The target is a GIY-YIG domain-containing protein from Flavobacterium.

Target sequence: MKFYYVYILRCFDGTFYTGITNNVEARLNQHNAGLNPESYTYTRRPVNLEYIQEFTDPAQAIAFEKKFKKWSKAKKEALIKNDFDAIQALAECRNASHSKYKP

Starting binder sequence: MSEIARRFFAALRSGDEREARRTYRRIRRWLRERGFLVDGQSRKQVVAAFLVFGEDNPAFLAQ

Predicted complex (target, then binder):
Amino acid sequence: MKFYYVYILRCFDGTFYTGITNNVEARLNQHNAGLNPESYTYTRRPVNLEYIQEFTDPAQAIAFEKKFKKWSKAKKEALIKNDFDAIQALAECRNASHSKYKP
Amino acid sequence: MSEIARRFFAALRSGDEREARRTYRRIRRWLRERGFLVDGQSRKQVVAAFLVFGEDNPAFLAQ
């Protein structure tokens, strides 16, 4: 059985990178070693692993990554911090875009 | 389904452990029925998967 992971890295500039891999440790090392100069993380090293989601179905991992990548920084922060009140507030904002903001 | 997440969060806020466990089991069941890995997952991982795939408007009921 193979496992697939969707992960969040926090970059040096405070931004997030969302990726997918079958080996998180190796991929994290590759990011920090700068093996791909075209990577978003290359100029933002060092990066730290903040979140992992595990899958056995690669199609589900890909679908999760595509949707999860679109989450706002605020929602990702709330998830990383186990701030379920914040997660709920951000998820229940019916126009979760910024056009109808609730306090 | 998203309504179940709302009940789960409300149960956590009020300290209603029975309701929290009941709604969490329904969330896990919803995910398992759709082929997601739930065994050995943390609460935040289960919730994240549910929010990502049930993030469409809760009233949509995903048909």
């Amino acid at each position: 059985m193979k496992f697939y992971y969707v992960y969040i890295l926090r970059c040096f500039d405070g931004t997030f990178y969302t990726g997918i891999t079958n080996n998180v440790e190796a991929r994290l090392n590759q990011h920090n070693a700068g093996l791909n100069p075209e990577s978003y993380t290359y100029t933002r090293r060092p990066v730290n692993l903040e979140y992992i989601q595990e899958f056995t179905d690669p199609a589900q991992a890909i679908a999760f990554e595509k949707k999860f990548k679109k989450w706002s920084k605020a929602k990702k922060e709330a998830l990383i911090k186990n701030d379920f009140d914040a997660i709920q507030a951000l998820a229940e904002c019916r126009n979760a875009s910024h056009s109808k903001y609730k306090p | 389904m998203s309504e179940i997440a709302r009940r789960f969060f409300a149960a956590l806020r009020s300290g209603d452990e029975r309701e929290a466990r009941r709604t969490y089991r329904r969330i896990r069941r919803w995910l398992r029925e759709r082929g997601f890995l739930v065994d050995g997952q943390s609460r935040k991982q289960v919730v994240a998967a549910f929010l990502v795939f049930g993030e469409d408007n809760p009233a949509f009921l995903a048909q």

All structures and changes in binding described here were predicted by computation, and none was checked by measurement.

The first variant modeled L37F, which appeared to impair binding. In the binder's loop between helices 2 and 3, L37 had rested against target E54. The larger ring lay against target F3 and T56 instead, while binder Q41 rearranged its hydrogen bonds and binder R43 left target F84. The starting sequence remained the working design.

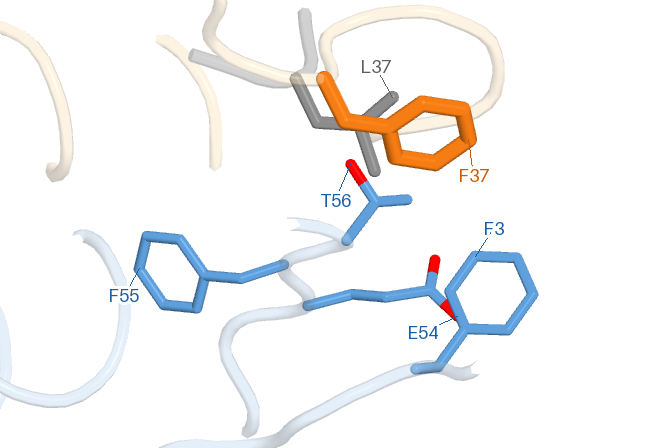
L37F beside target F3, E54, F55 and T56, with the old side chain gray, the new one orange and target residues blue. The close-ups each come from a single predicted structure, whose polar contacts are dashed; the discussion ignores those that don't recur across predictions.

With F36Y and R43V together, predicted affinity increased. Loop residue 36 kept its contact with target Q60 but lost F55, and binder V38 moved against target E54 and F55. On helix 3, V43 touched target F84 as the arginine had. A compact nonpolar side chain may suit that ring better, but neither edit was tested alone. Both entered the working design.

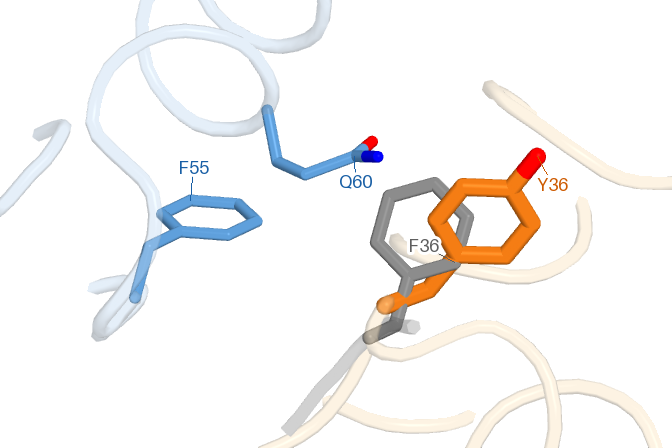
F36Y with target F55 and Q60.

For predicted binding, F9L with Q45P was very harmful, and the binder could not be placed reliably. F9, on helix 1, had lain against target F84, I87 and Q88. Q45, on helix 3, had touched target Y51 and hydrogen-bonded to the same strand at I52 and Q53. Proline lacks the glutamine amide and tends to disrupt helices, though either edit could have contributed.

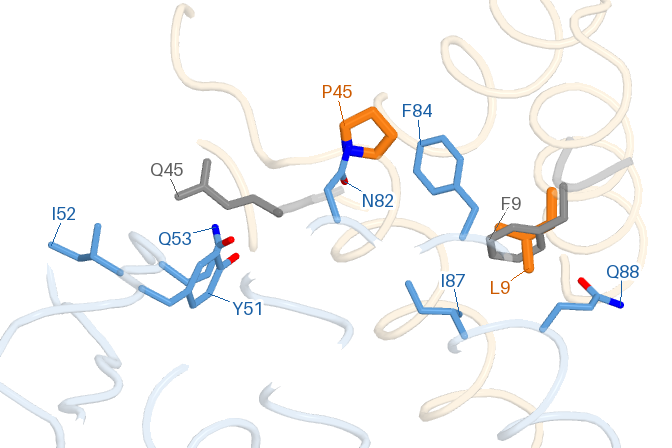
F9L and Q45P with target Y51, I52, Q53, F84, I87 and Q88.

Modeled together, F9L and V47W appeared to weaken binding. L9 had no lasting target contact, while W47 on helix 3 still met target F84, as valine had. The binder shifted, and its R13 lost a salt bridge to target D85. Less bulk at 9 or more at 47 may have upset the fit around target F84.

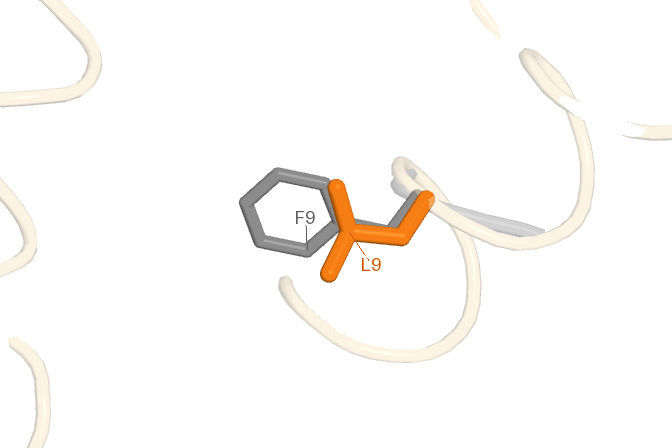
F9L, with the old binder laid onto the new pose.

The K44F variant's predicted affinity fell sharply, leaving no dependable model of the complex. On helix 3, K44 had lain along target Y51 and donated a hydrogen bond to the backbone of target I80. Phenylalanine offers nonpolar surface but no side-chain donor, so the site probably needs lysine's flexible reach and polar tip.

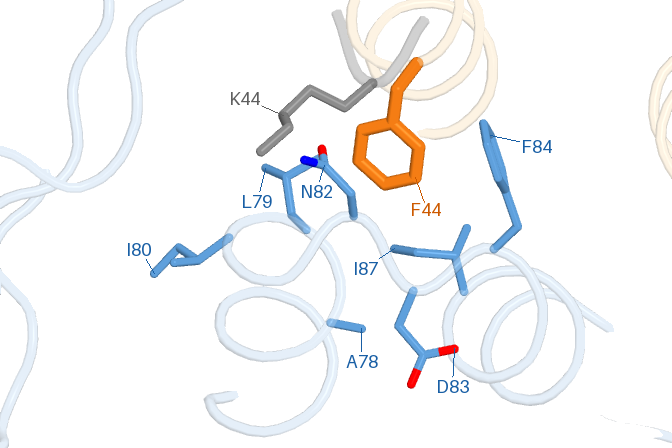
K44F with target L79, I80, N82 and F84.

Q45M was very harmful to predicted binding, and the binder's position again became uncertain. Methionine is close to glutamine in size but cannot reproduce its hydrogen bond to the backbone of target I52. As a lone edit, it suggested that the amide mattered and that filling the space was not enough.

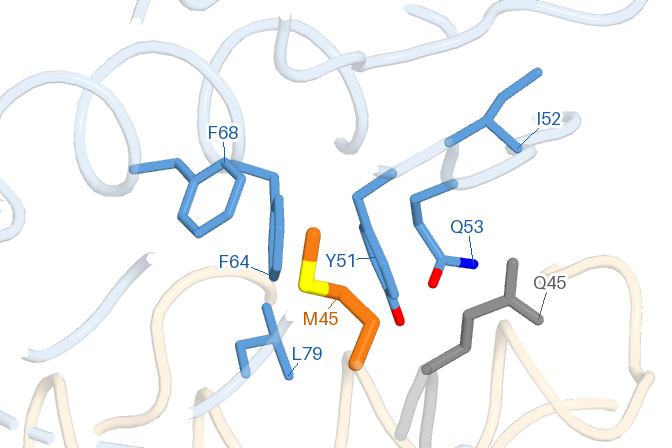
Q45M with target Y51, I52, Q53, F64, F68 and L79.

The next variant modeled M1R, which appeared to impair binding. The binder's N-terminal methionine had rested on target Q88 and E92, whereas arginine found no steady partner despite that nearby acid. The binder moved, separating its F9 from target F84 and its R13 from target D85 and Q88. Methionine may have helped seat helix 1.

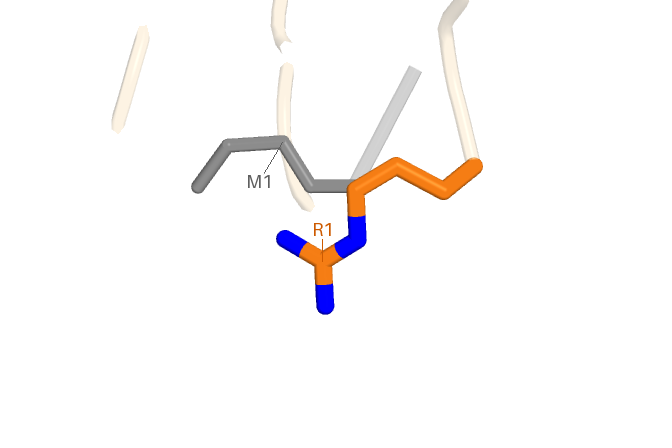
M1R, with the old binder superimposed on the new pose.

Predicted affinity dropped steeply for the Q45Y and F53Y variant, which had no trustworthy bound arrangement. Q45Y removed the amide that had bonded to the target strand. F53Y added a hydroxyl to a helix 3 ring that had sat among the nonpolar target residues F55, A63 and F64. Given Q45M, the first edit might have sufficed, so the effect of F53Y stayed unknown.

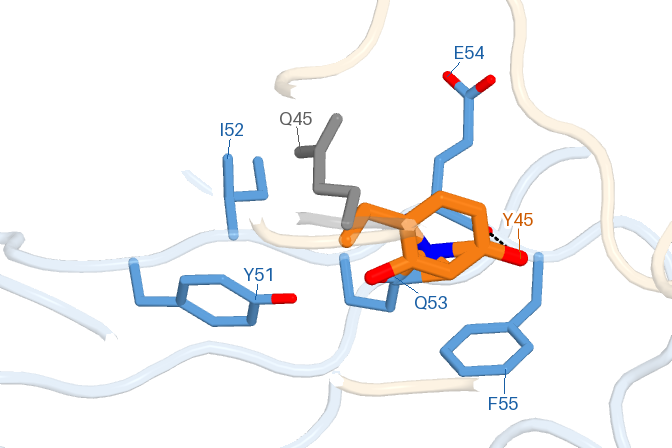
Q45Y beside target Y51, I52, Q53, E54 and F55.

For modeled binding, Y36F with F53E was highly damaging. The restored F36 touched target F55, Q60 and F64. E53 gave up the ring's nonpolar contacts and formed a salt bridge and a backbone hydrogen bond with target K67. The charge pair probably did not repay the lost packing, although the reversal at 36 may have shared the blame.

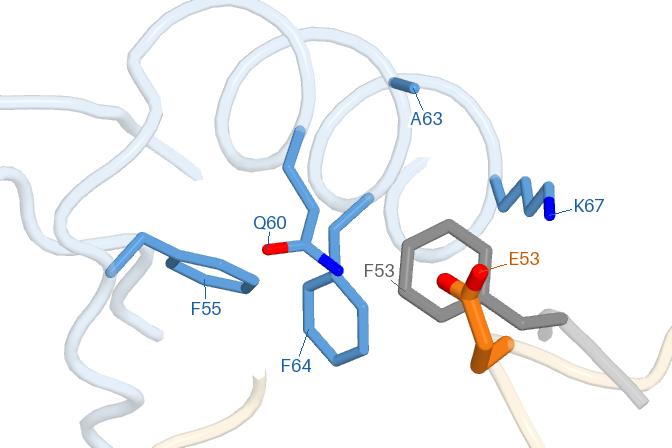
F53E with target F55, Q60, A63, F64 and K67.

Modeled alone, D56E appeared to enhance binding. On helix 3, D56 had formed a salt bridge with target R94. Glutamate kept it and also reached target K67, while binder V47 gained contact with target I87. The extra methylene presumably let the acid engage K67 without sacrificing a nonpolar side chain. D56E joined the working design.

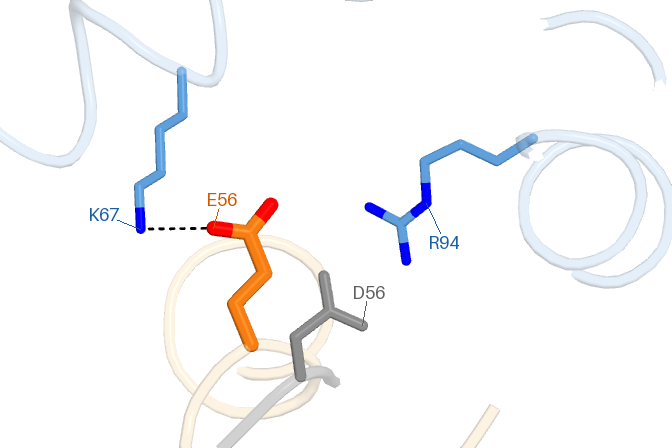
D56E with target K67 and R94.

The L37T and N57D variant's predicted affinity decreased. L37 had only grazed target Q53, and threonine made a hydrogen bond to target T56, but binder V38 lost target E54 and F55, and binder V47 lost target I87. Those losses may have outweighed the new bond. Residue 57, in the loop after helix 3, had no persistent target contact in either form.

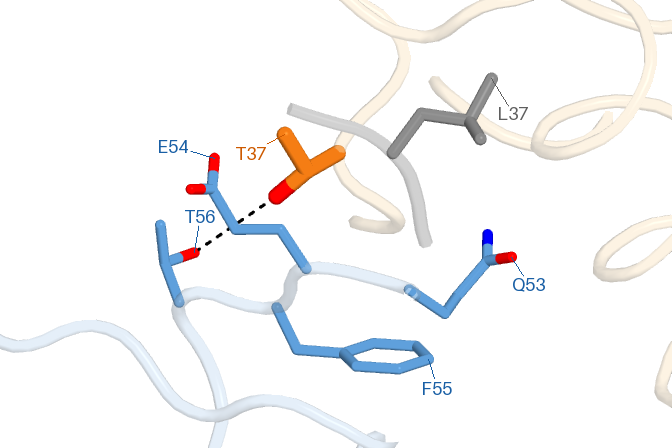
L37T with target Q53, E54, F55 and T56.

For predicted binding, A49L with N57D was beneficial. On helix 3, A49 had scarcely reached target Q53 and F64, whereas leucine settled against both and against F55. Binder L37 regained target E54 as binder V38 withdrew, and D57 still had no steady partner. Filling space beside the target's aromatic rings is the likelier explanation, though A49L was not isolated. Both edits were carried into the working design.

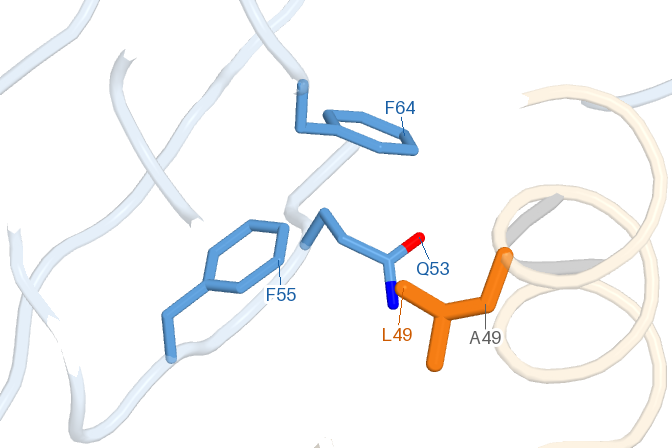
A49L with target Q53, F55 and F64.

The model of Y36F with L37P indicated severely impaired binding. These loop positions lost their respective contacts with target Q60 and E54, and the binder shifted so that its F8 lay against target F84 in place of F9. Proline may have forced an unsuitable loop shape, but its effect could not be separated from the loss of the tyrosine hydroxyl.

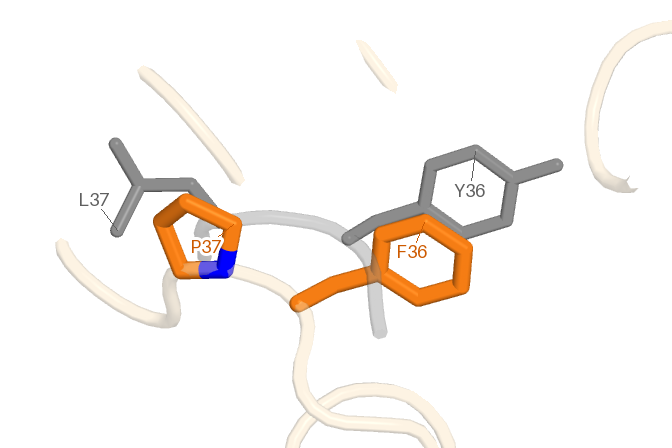
L37P and Y36F, with the old binder laid onto the new pose.

The V43W variant's computed affinity decreased greatly. Valine had sat against target F84, yet the much larger tryptophan only brushed it. Binder F9 also lost target I87 and Q88, and binder M1 lost target E92. The indole probably fitted poorly here and disturbed the seating of helix 1.

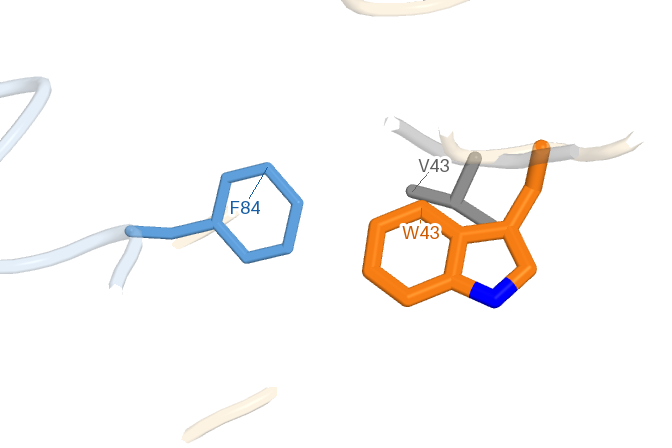
V43W with target F84.

G35T with L49R was very harmful to predicted binding. R49 still touched target F55 and F64 but lost Q53, and loop residue 35 traded a faint contact with target Q60 for one with N82. The binder had repositioned, bringing its R28 and L31 to target F84. A charge beside aromatic rings or the loss of glycine's flexibility could each have been responsible.

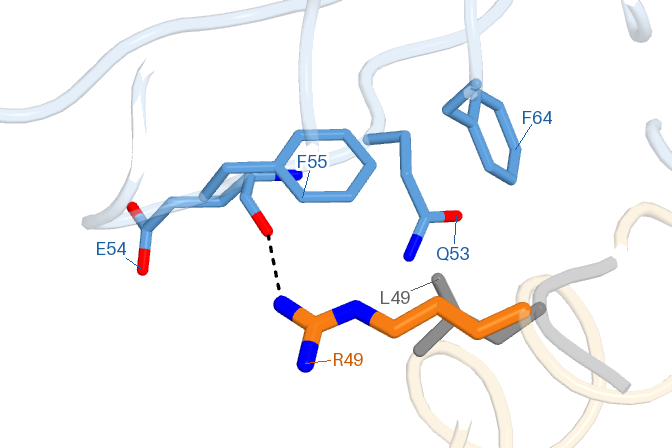
L49R with target Q53, E54, F55 and F64.

When L37R was modeled, it appeared to weaken binding greatly. Arginine replaced leucine's packing against target E54 with a salt bridge, but binder R34 lost its backbone hydrogen bond to target Q60, and binder F9 and L51 both left target I87. As with threonine here, a new polar contact seemed to come at the expense of the wider fit.

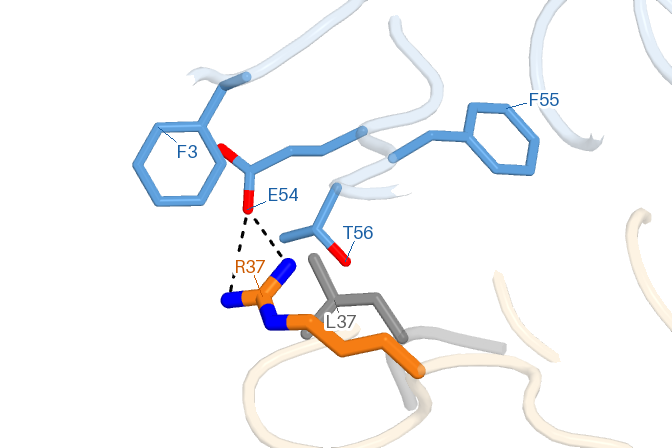
L37R with target F3, E54, F55 and T56.

Predicted affinity fell far with F9V and L12T, and no reliable placement emerged. Both helix 1 residues had lain against target F84, with F9 also reaching target I87 and Q88. Shortening both and making one polar probably left too little nonpolar surface to cover that patch.

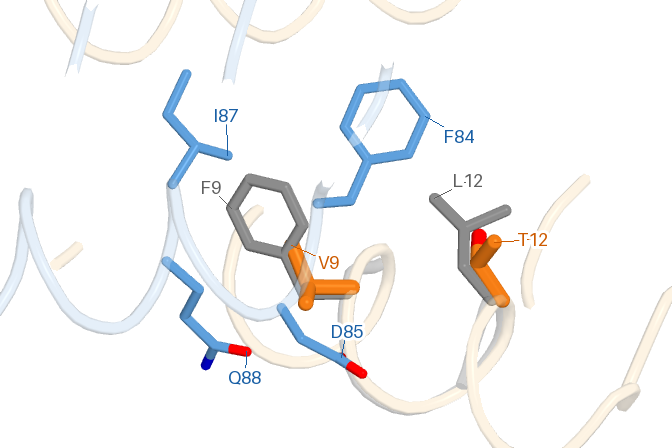
F9V and L12T laid onto the earlier design's pose, with target F84, D85, I87 and Q88.

For computed binding, M1N with Q45W was severely harmful, and the binder's position could not be established. M1N removed the side chain that had rested on target Q88 and E92, and Q45W put a bulky ring where an amide had bonded to the backbone of target I52. Earlier single edits had shown both positions to be sensitive.

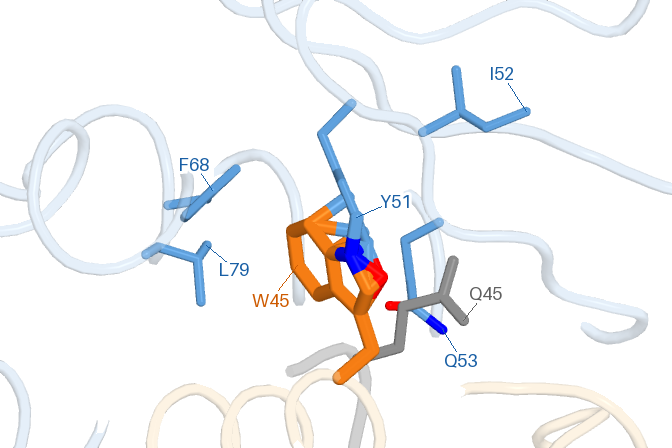
Q45W with target Y51, I52, Q53, F68 and L79.

The best design overall carried F36Y, R43V, A49L, D56E and N57D. It was predicted to bind far better than the starting sequence, and its interface was modeled with confidence.

Final binder sequence: MSEIARRFFAALRSGDEREARRTYRRIRRWLRERGYLVDGQSVKQVVALFLVFGEEDPAFLAQ

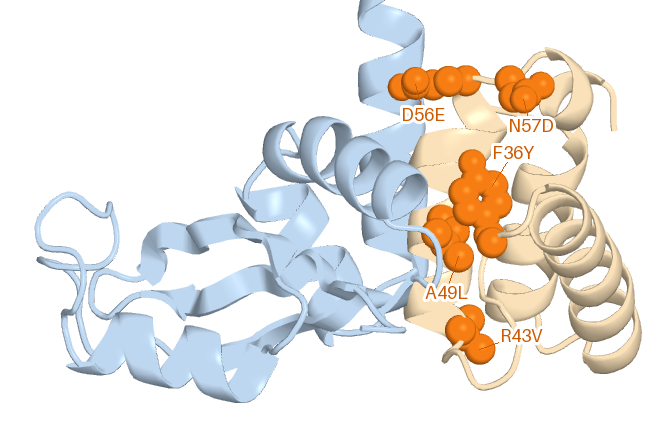
The whole final complex, with the target pale blue, the binder pale orange and side chains that differ from the start as orange spheres.

The predictions favor a binder that covers the target's nonpolar patches with closely fitted side chains. Around target F84 and I87, that means binder F9, L12 and L51 with compact valines at 43 and 47, flanked by binder M1 on target Q88 and E92 and binder R13 paired with target D85. Across target F55, F64 and W71, it means binder A48, L49, V52 and F53. The favored polar contacts run from binder K44 and Q45 to the target backbone at I80 and I52, and from a glutamate at binder position 56 to target K67. In the binder's loop, the preferred pair was Y36 and L37, beside target Q60 and E54.

The predictions argue against replacing binder Q45 or L37, since every such variant fared worse, and against phenylalanine at 44, tryptophan at 43 or arginine at 1. With less certainty, because the edits came in pairs, they also disfavor shrinking binder F9 or placing a charge at 49 or 53. A new salt bridge or hydrogen bond was a poor trade in these models when it displaced existing packing.